Fitting a Minibinder to the Small Subunit of Exodeoxyribonuclease 7

A helical protein surface that mixes hydrophobic and charged side chains poses a double problem: a binder must cover the nonpolar groups without stranding the charges away from water. The target here, the exodeoxyribonuclease 7 small subunit from Bacillota, presented such a site, with aliphatic and aromatic residues lying among glutamates and lysines.

Target sequence: MDNKLKNIPFEKAIEDLESVVKKLEEGNLSLDDSLKYFKKGIELYKHCNNTLENAEGKVKLILENEENVEEVQFKENE

Starting minibinder, 68 residues: SSDKKKLEKLDDKFDKTLDKIGDNLEKMLEKNPDNEEAKEIFSVIKDGIKKLKDIVKKFIENMIKIIN

The predicted pose of the binder on its target:
Amino acid sequence: MDNKLKNIPFEKAIEDLESVVKKLEEGNLSLDDSLKYFKKGIELYKHCNNTLENAEGKVKLILENEENVEEVQFKENE
Amino acid sequence: SSDKKKLEKLDDKFDKTLDKIGDNLEKMLEKNPDNEEAKEIFSVIKDGIKKLKDIVKKFIENMIKIIN
Repeated sequence: MDNKLKNIPFEKAIEDLESVVKKLEEGNLSLDDSLKYFKKGIELYKHCNNTLENAEGKVKLILENEENVEEVQFKENE
Repeated sequence: SSDKKKLEKLDDKFDKTLDKIGDNLEKMLEKNPDNEEAKEIFSVIKDGIKKLKDIVKKFIENMIKIIN
């Protein structure tokens, strides 16, 4: 059940967060609805941040694999 | 008010978290300036960071207005 939130693409999460911001900006919300949108906005931010952190990790893996290949080639030529 | 200061701290935390991701990526690219795959992915991440920072700033500002 909770995996569906984890699978939302970054672009969709950005669009959803933009919608939350627009709803809050309009100023027609009750206090209860404002709290709901605030909570949703925090959840969307955390998802976006996690997605960016995962993408950072992928870059780190790409660069680490490049270093490992170069190190192995150097040892073999000696 | 106290609530306004708490939201401003949250805004600062979000901003610093995103800046840290960007800084880490820039350091990685400086060590590996010829990796075109990493550059391409970094460009996408940097654009995402900018969009997220802009949206989060507006989100926090609107919450401050609601509290006041």

All complexes were modeled, and the binding outcomes were predicted from them rather than measured. Each variant was made from, and compared with, the best design at that point, called the reference.

The first variant carried Met63Phe in binder helix 2, where methionine lay against target Leu24 and Phe38. It was about level by the score and was not kept. The ring retained Phe38 and exchanged Leu24 for Leu35, apparently an even trade.

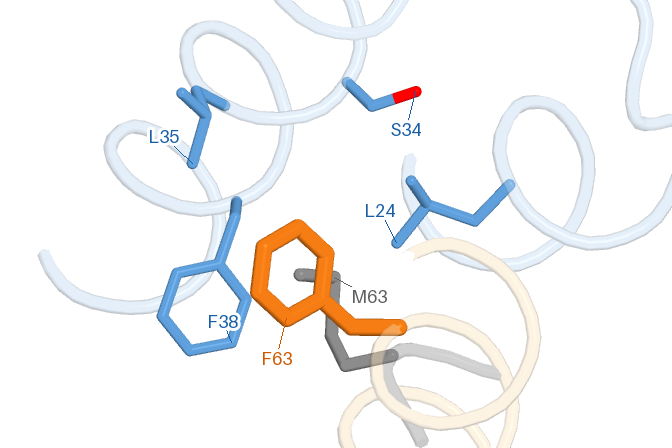
Binder Met63Phe, with the old side chain gray, the new one orange, and target Leu24, Ser34, Leu35 and Phe38 blue. Only one of the repeated predictions is pictured each time, with dashes for its possible hydrogen bonds; the text goes by what most predictions agree on, which may be fewer bonds.

Thr17His and Leu25Arg in helix 1 were combined with Asn35Thr in the loop. Thr17 had grazed target Tyr45, Asn49 and Glu53, Leu25 had rested on target Glu56 and Val59, and Asn35 had touched target Leu63 and hydrogen-bonded to Glu66. A weaker binder was expected. No reliable pose emerged, so the cause was uncertain, although placing a charge beside the valine may have been costly.

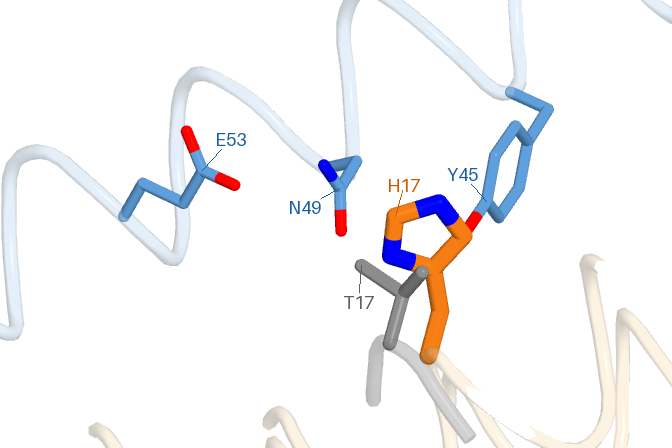
Thr17His near target Tyr45, Asn49 and Glu53, with the variant overlaid on the reference pose.

The next variant joined Asn35Ile to Gly48Tyr and Ile55Lys in helix 2. Asn35 supplied the loop's hydrogen bond, Gly48 lay just within reach of target Phe10 and Leu52, and Ile55 sat against target Ile14, Leu17 and Glu18. The combination was inferior by the score and could not be placed with confidence. A lost hydrogen bond, crowding by tyrosine or a partly buried lysine could each have contributed.

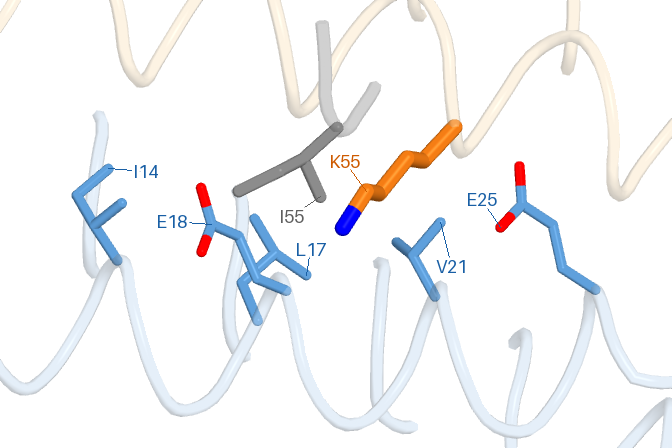
Ile55Lys with target Ile14, Leu17, Glu18, Val21 and Glu25.

Ile21Ala, Leu52Lys and Ile66Leu were tried together. In helix 1, Ile21 contacted target Glu53 and Glu56. In helix 2, binder Leu52 nestled among target Ile14, Tyr45 and Cys48, while Ile66 met target Leu24 and Ser34. This variant was expected to be a weaker binder, and its pose was unresolved. Lysine in a largely nonpolar pocket was a plausible cause, though it was not tested alone.

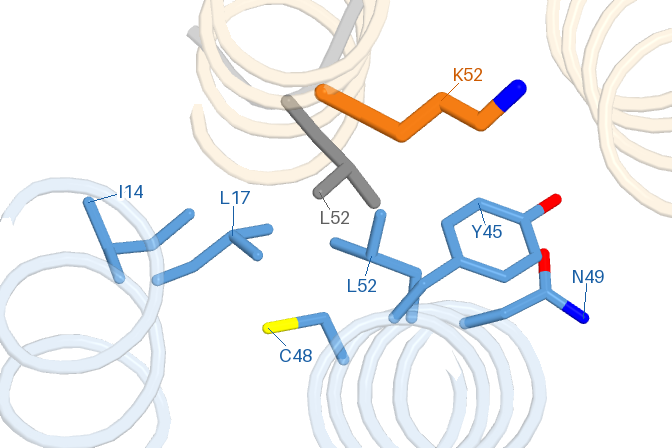
Binder Leu52Lys, overlaid on the reference pose, among target residues including Ile14, Tyr45 and Cys48.

Phe14Glu replaced a helix 1 ring that lay on target Ile42 and Tyr45. By the score it was inferior. The model offered no dependable contacts, but a carboxylate, which is costly to remove from water, probably made a poor cover for these two side chains.

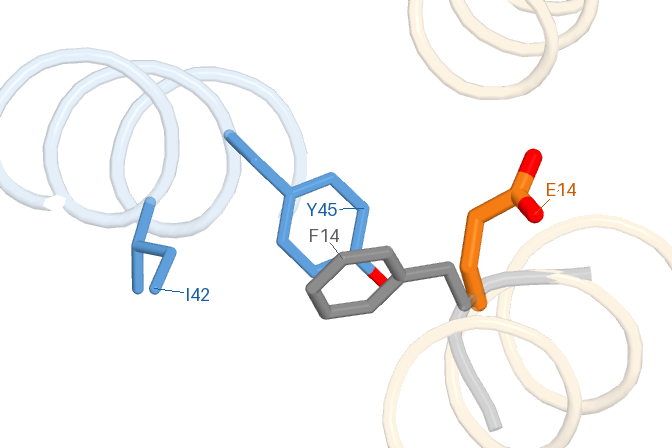
Phe14Glu beside target Ile42 and Tyr45.

Asn35Ile returned with Ala38Arg and Met63Leu. Binder Asn35 and Ala38, the latter early in helix 2, both touched target Leu63, and binder Met63 touched target Leu24 and Phe38. The prediction was for a weaker binder, with no settled pose. Arginine may have been too large for the alanine's space, but its effect could not be separated from the others.

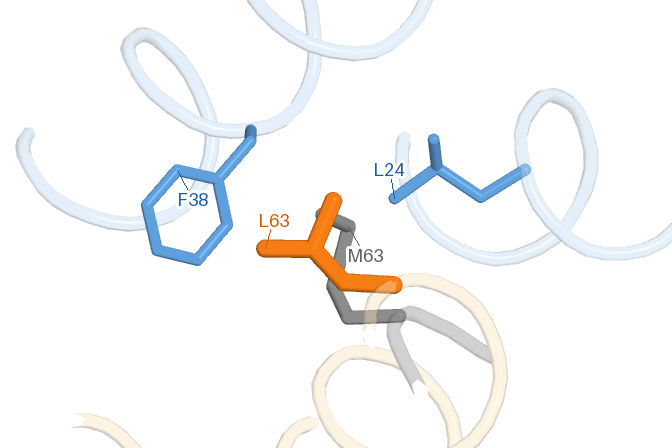
Met63Leu beside target Leu24 and Phe38.

Leu18Phe enlarged a helix 1 residue that only brushed target Tyr45, Asn49 and Leu52. The variant scored as inferior, and its placement was uncertain. Such light contacts did not explain the result, although the ring might have disturbed packing between the binder's own helices.

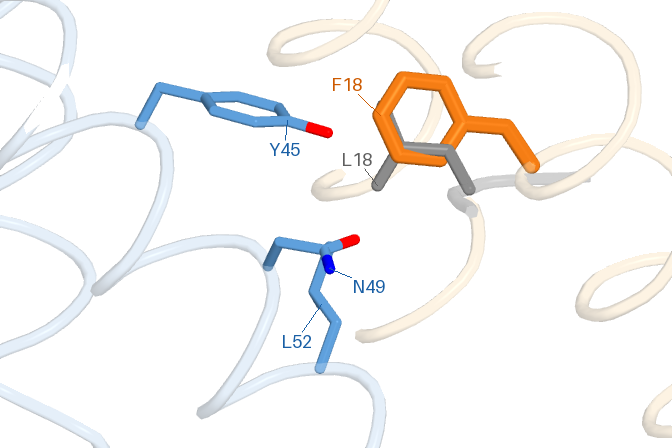
Leu18Phe near target Tyr45, Asn49 and Leu52.

Ile55Thr changed only the helix 2 residue facing target Ile14, Leu17 and Glu18. It was expected to give a weaker binder, and no trustworthy pose was obtained. Threonine is branched like isoleucine but smaller and more polar, so this patch probably needed hydrophobic bulk, a reading consistent with the earlier lysine variant.

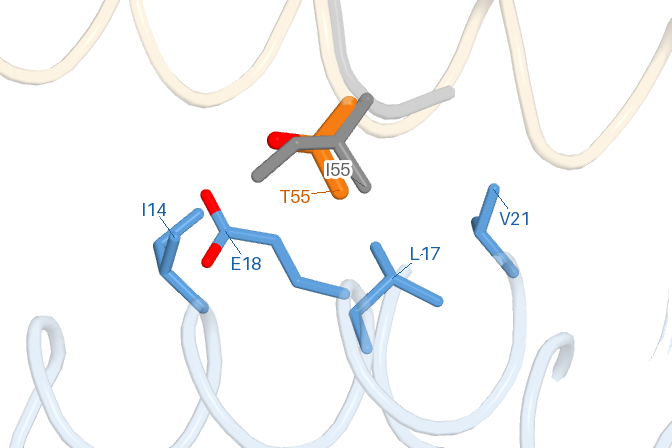
Ile55Thr with target Ile14, Leu17, Glu18 and Val21.

Asn32Phe altered a loop residue that leaned on target Leu63. This variant was superior by the score and became the reference. The ring kept Leu63 and extended to target Glu66 and Glu67, plausibly covering the nonpolar stems of their side chains. That gain seemed to outweigh losses elsewhere: binder Ile21 left target Glu53, binder Ile66 left target Ser34, and binder Asn24 lost its hydrogen bond to target Glu56.

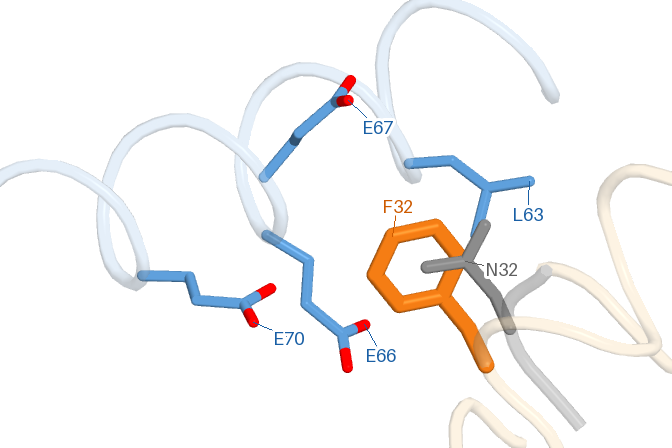
Asn32Phe with target Leu63, Glu66, Glu67 and Glu70.

With Phe32 in place, Ile21Gln changed a helix 1 residue that now rested on target Glu56. A weaker binder was predicted. Glutamine still touched Glu56, and binder Ile66 regained target Ser34, so lost contacts were not an evident cause. Isoleucine may simply have buried more nonpolar surface.

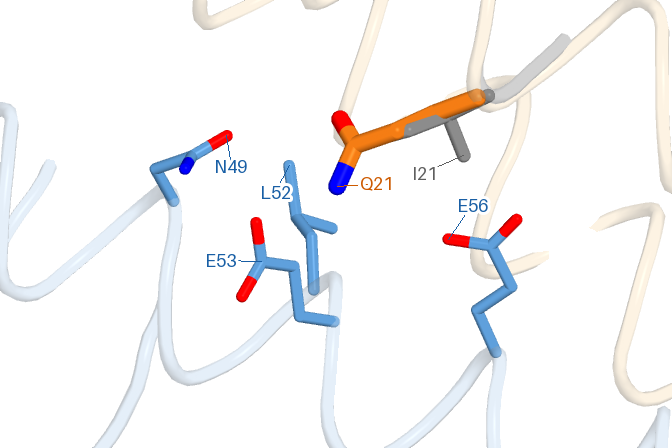
Ile21Gln with target Asn49, Leu52, Glu53 and Glu56.

Glu37Asp shortened a side chain near the start of helix 2 that lay against target Ile62. The variant was far inferior by the score. Aspartate made no lasting contact with the target. Since the charge was unchanged, the extra methylene of glutamate probably provided the reach needed to meet the isoleucine.

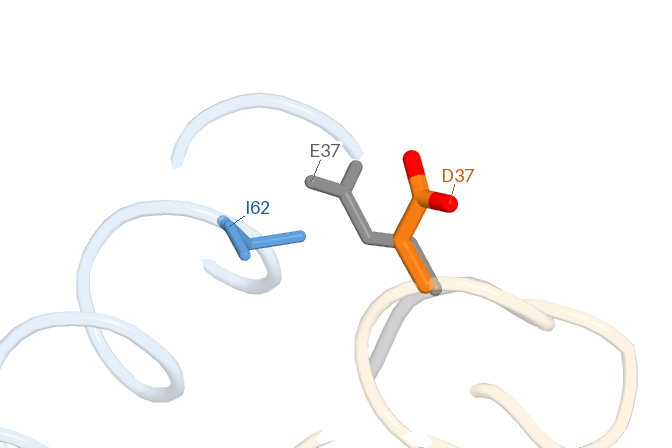
Glu37Asp beside target Ile62.

Glu37Gln, Gly48His and Ile55His all fell in helix 2. Glu37 met target Ile62, Gly48 skimmed target Phe10 and Leu52, and Ile55 covered target Ile14, Leu17 and Glu18. A much weaker binder was expected, and the complex could not be modeled reliably. Histidine at position 55 fitted the pattern of polar replacements there, though either companion mutation could have shared responsibility.

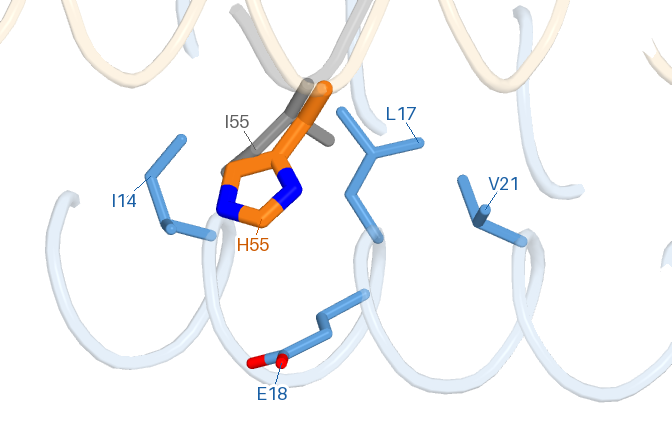
Ile55His with target Ile14, Leu17, Glu18 and Val21.

Phe59Leu reduced a helix 2 side chain surrounded by target Val20, Leu24, Phe38, Gly41 and Ile42. The result was expected to be a much stronger binder and became the reference. Leucine touched a smaller set of target residues, Val21, Phe38 and Gly41, but other contacts shifted. Binder Ile21 regained target Glu53, binder Ile66 regained target Ser34, and binder Met63 moved from target Leu24 to Leu35. The smaller side chain may have let the helices seat better along their length.

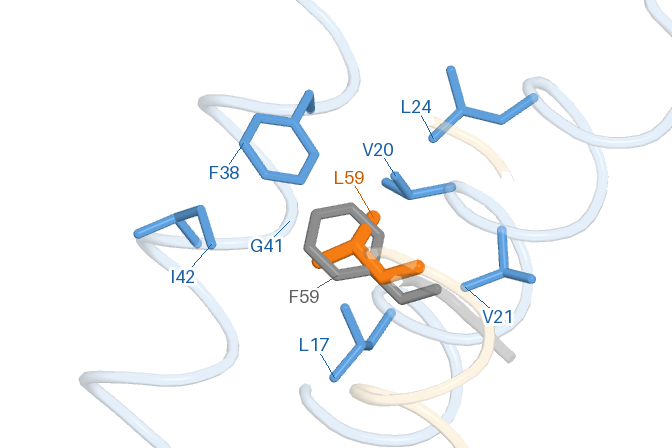
Phe59Leu among target residues including Val20, Val21, Leu24, Phe38, Gly41 and Ile42.

Thr17Asp, Ile41Leu and Lys58Arg were then added. Thr17 lightly touched target Tyr45, Asn49 and Glu53, while in helix 2 Ile41 rested on target Val59 and binder Lys58 scarcely reached target Val21. Superior by the score, this variant became the reference. Asp17 only grazed Tyr45, Leu41 spanned target Lys58 and Val59, and Arg58 lay on Val21 and formed a salt bridge with target Glu25. Both the added packing and the charge pair could have helped, but no mutation was isolated.

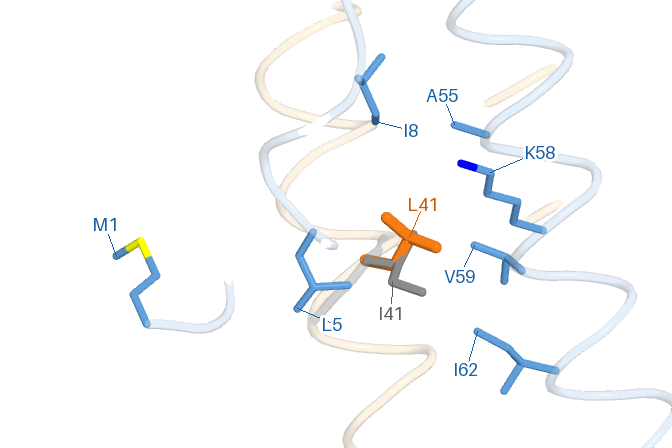
Ile41Leu with target residues including Ala55, Lys58, Val59 and Ile62.

Met63Phe was repeated in this background, where methionine contacted target Leu35 and Phe38. Expected binding was about the same, and methionine stayed. The ring kept both partners and added target Ser34, suggesting that either hydrophobic side chain covered this patch adequately.

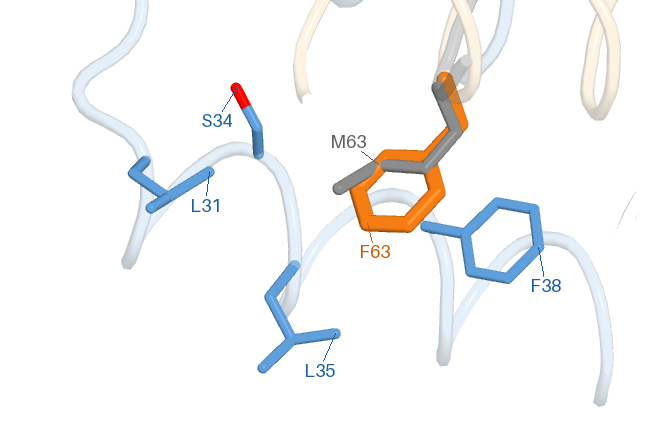
Met63Phe with target Leu31, Ser34, Leu35 and Phe38.

Ile49Trp enlarged a helix 2 residue in marginal contact with target Leu52. By the score it was far inferior. Tryptophan touched that leucine no more firmly, while binder Leu29 and Asn35 lost their packing against target Leu63 and Glu66, respectively. The bulky indole may have shifted the binder's helices and displaced the loop end.

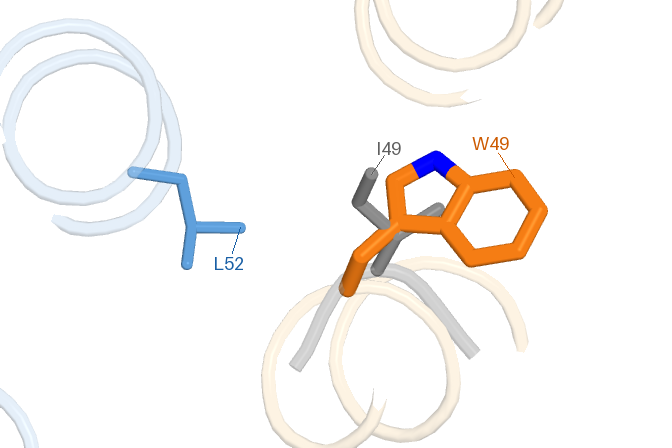
Ile49Trp beside target Leu52.

Asp15Ile changed a helix 1 position with no persistent target contact. The variant was comparable by the score and was not retained. Isoleucine also stayed clear of the target, and a new backbone hydrogen bond between binder Phe14 and target Tyr45 brought no evident benefit.

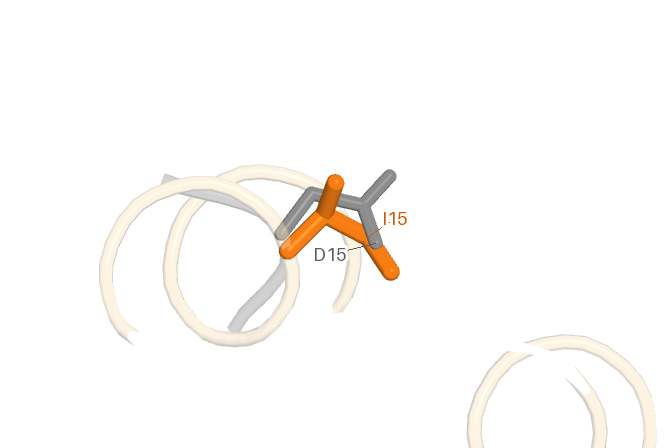
Asp15Ile, with no target residue close enough to be drawn.

Lys9Ala trimmed another helix 1 residue that did not engage the target. The variant was expected to be neither a stronger nor a weaker binder, and the reference stood. Alanine likewise made no lasting contact, as befitted a position outside the interface.

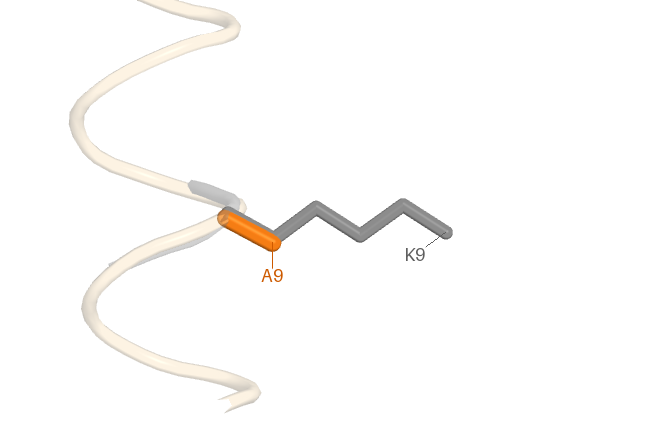
Lys9Ala, with no target residue near enough to show.

The best design thus carried Thr17Asp, Asn32Phe, Ile41Leu, Lys58Arg and Phe59Leu. Its interface was modeled with confidence, and it was expected to be a much stronger binder than the starting design.

Final sequence: SSDKKKLEKLDDKFDKDLDKIGDNLEKMLEKFPDNEEAKELFSVIKDGIKKLKDIVKRLIENMIKIIN

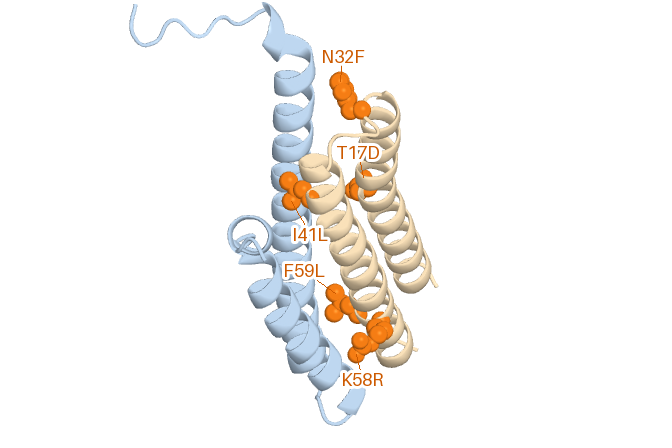
The final complex, with the target pale blue, the binder pale orange and the side chains that differ from the start as orange spheres.

The predictions favored a long, mostly hydrophobic binder face with carefully sized side chains. Phe14 covered target Ile42 and Tyr45, Ile21 lay against target Leu52, Glu53 and Glu56, and binder Leu52 and Ile55 gathered around target Ile14. Beside target Phe38, binder position 59 did much better with leucine than phenylalanine, whereas position 63 accepted methionine or phenylalanine. Around the loop, the predictions favored an aromatic ring at position 32, over target Leu63, and the full length of Glu37 against target Ile62. Asp17, Leu41 and Arg58, the last paired with target Glu25, were supported only as a group. The changes to avoid were polar or charged replacements at binder positions 14, 21 and 55, and possibly 52, a shortened side chain at 37, and bulky rings at 18 and 49.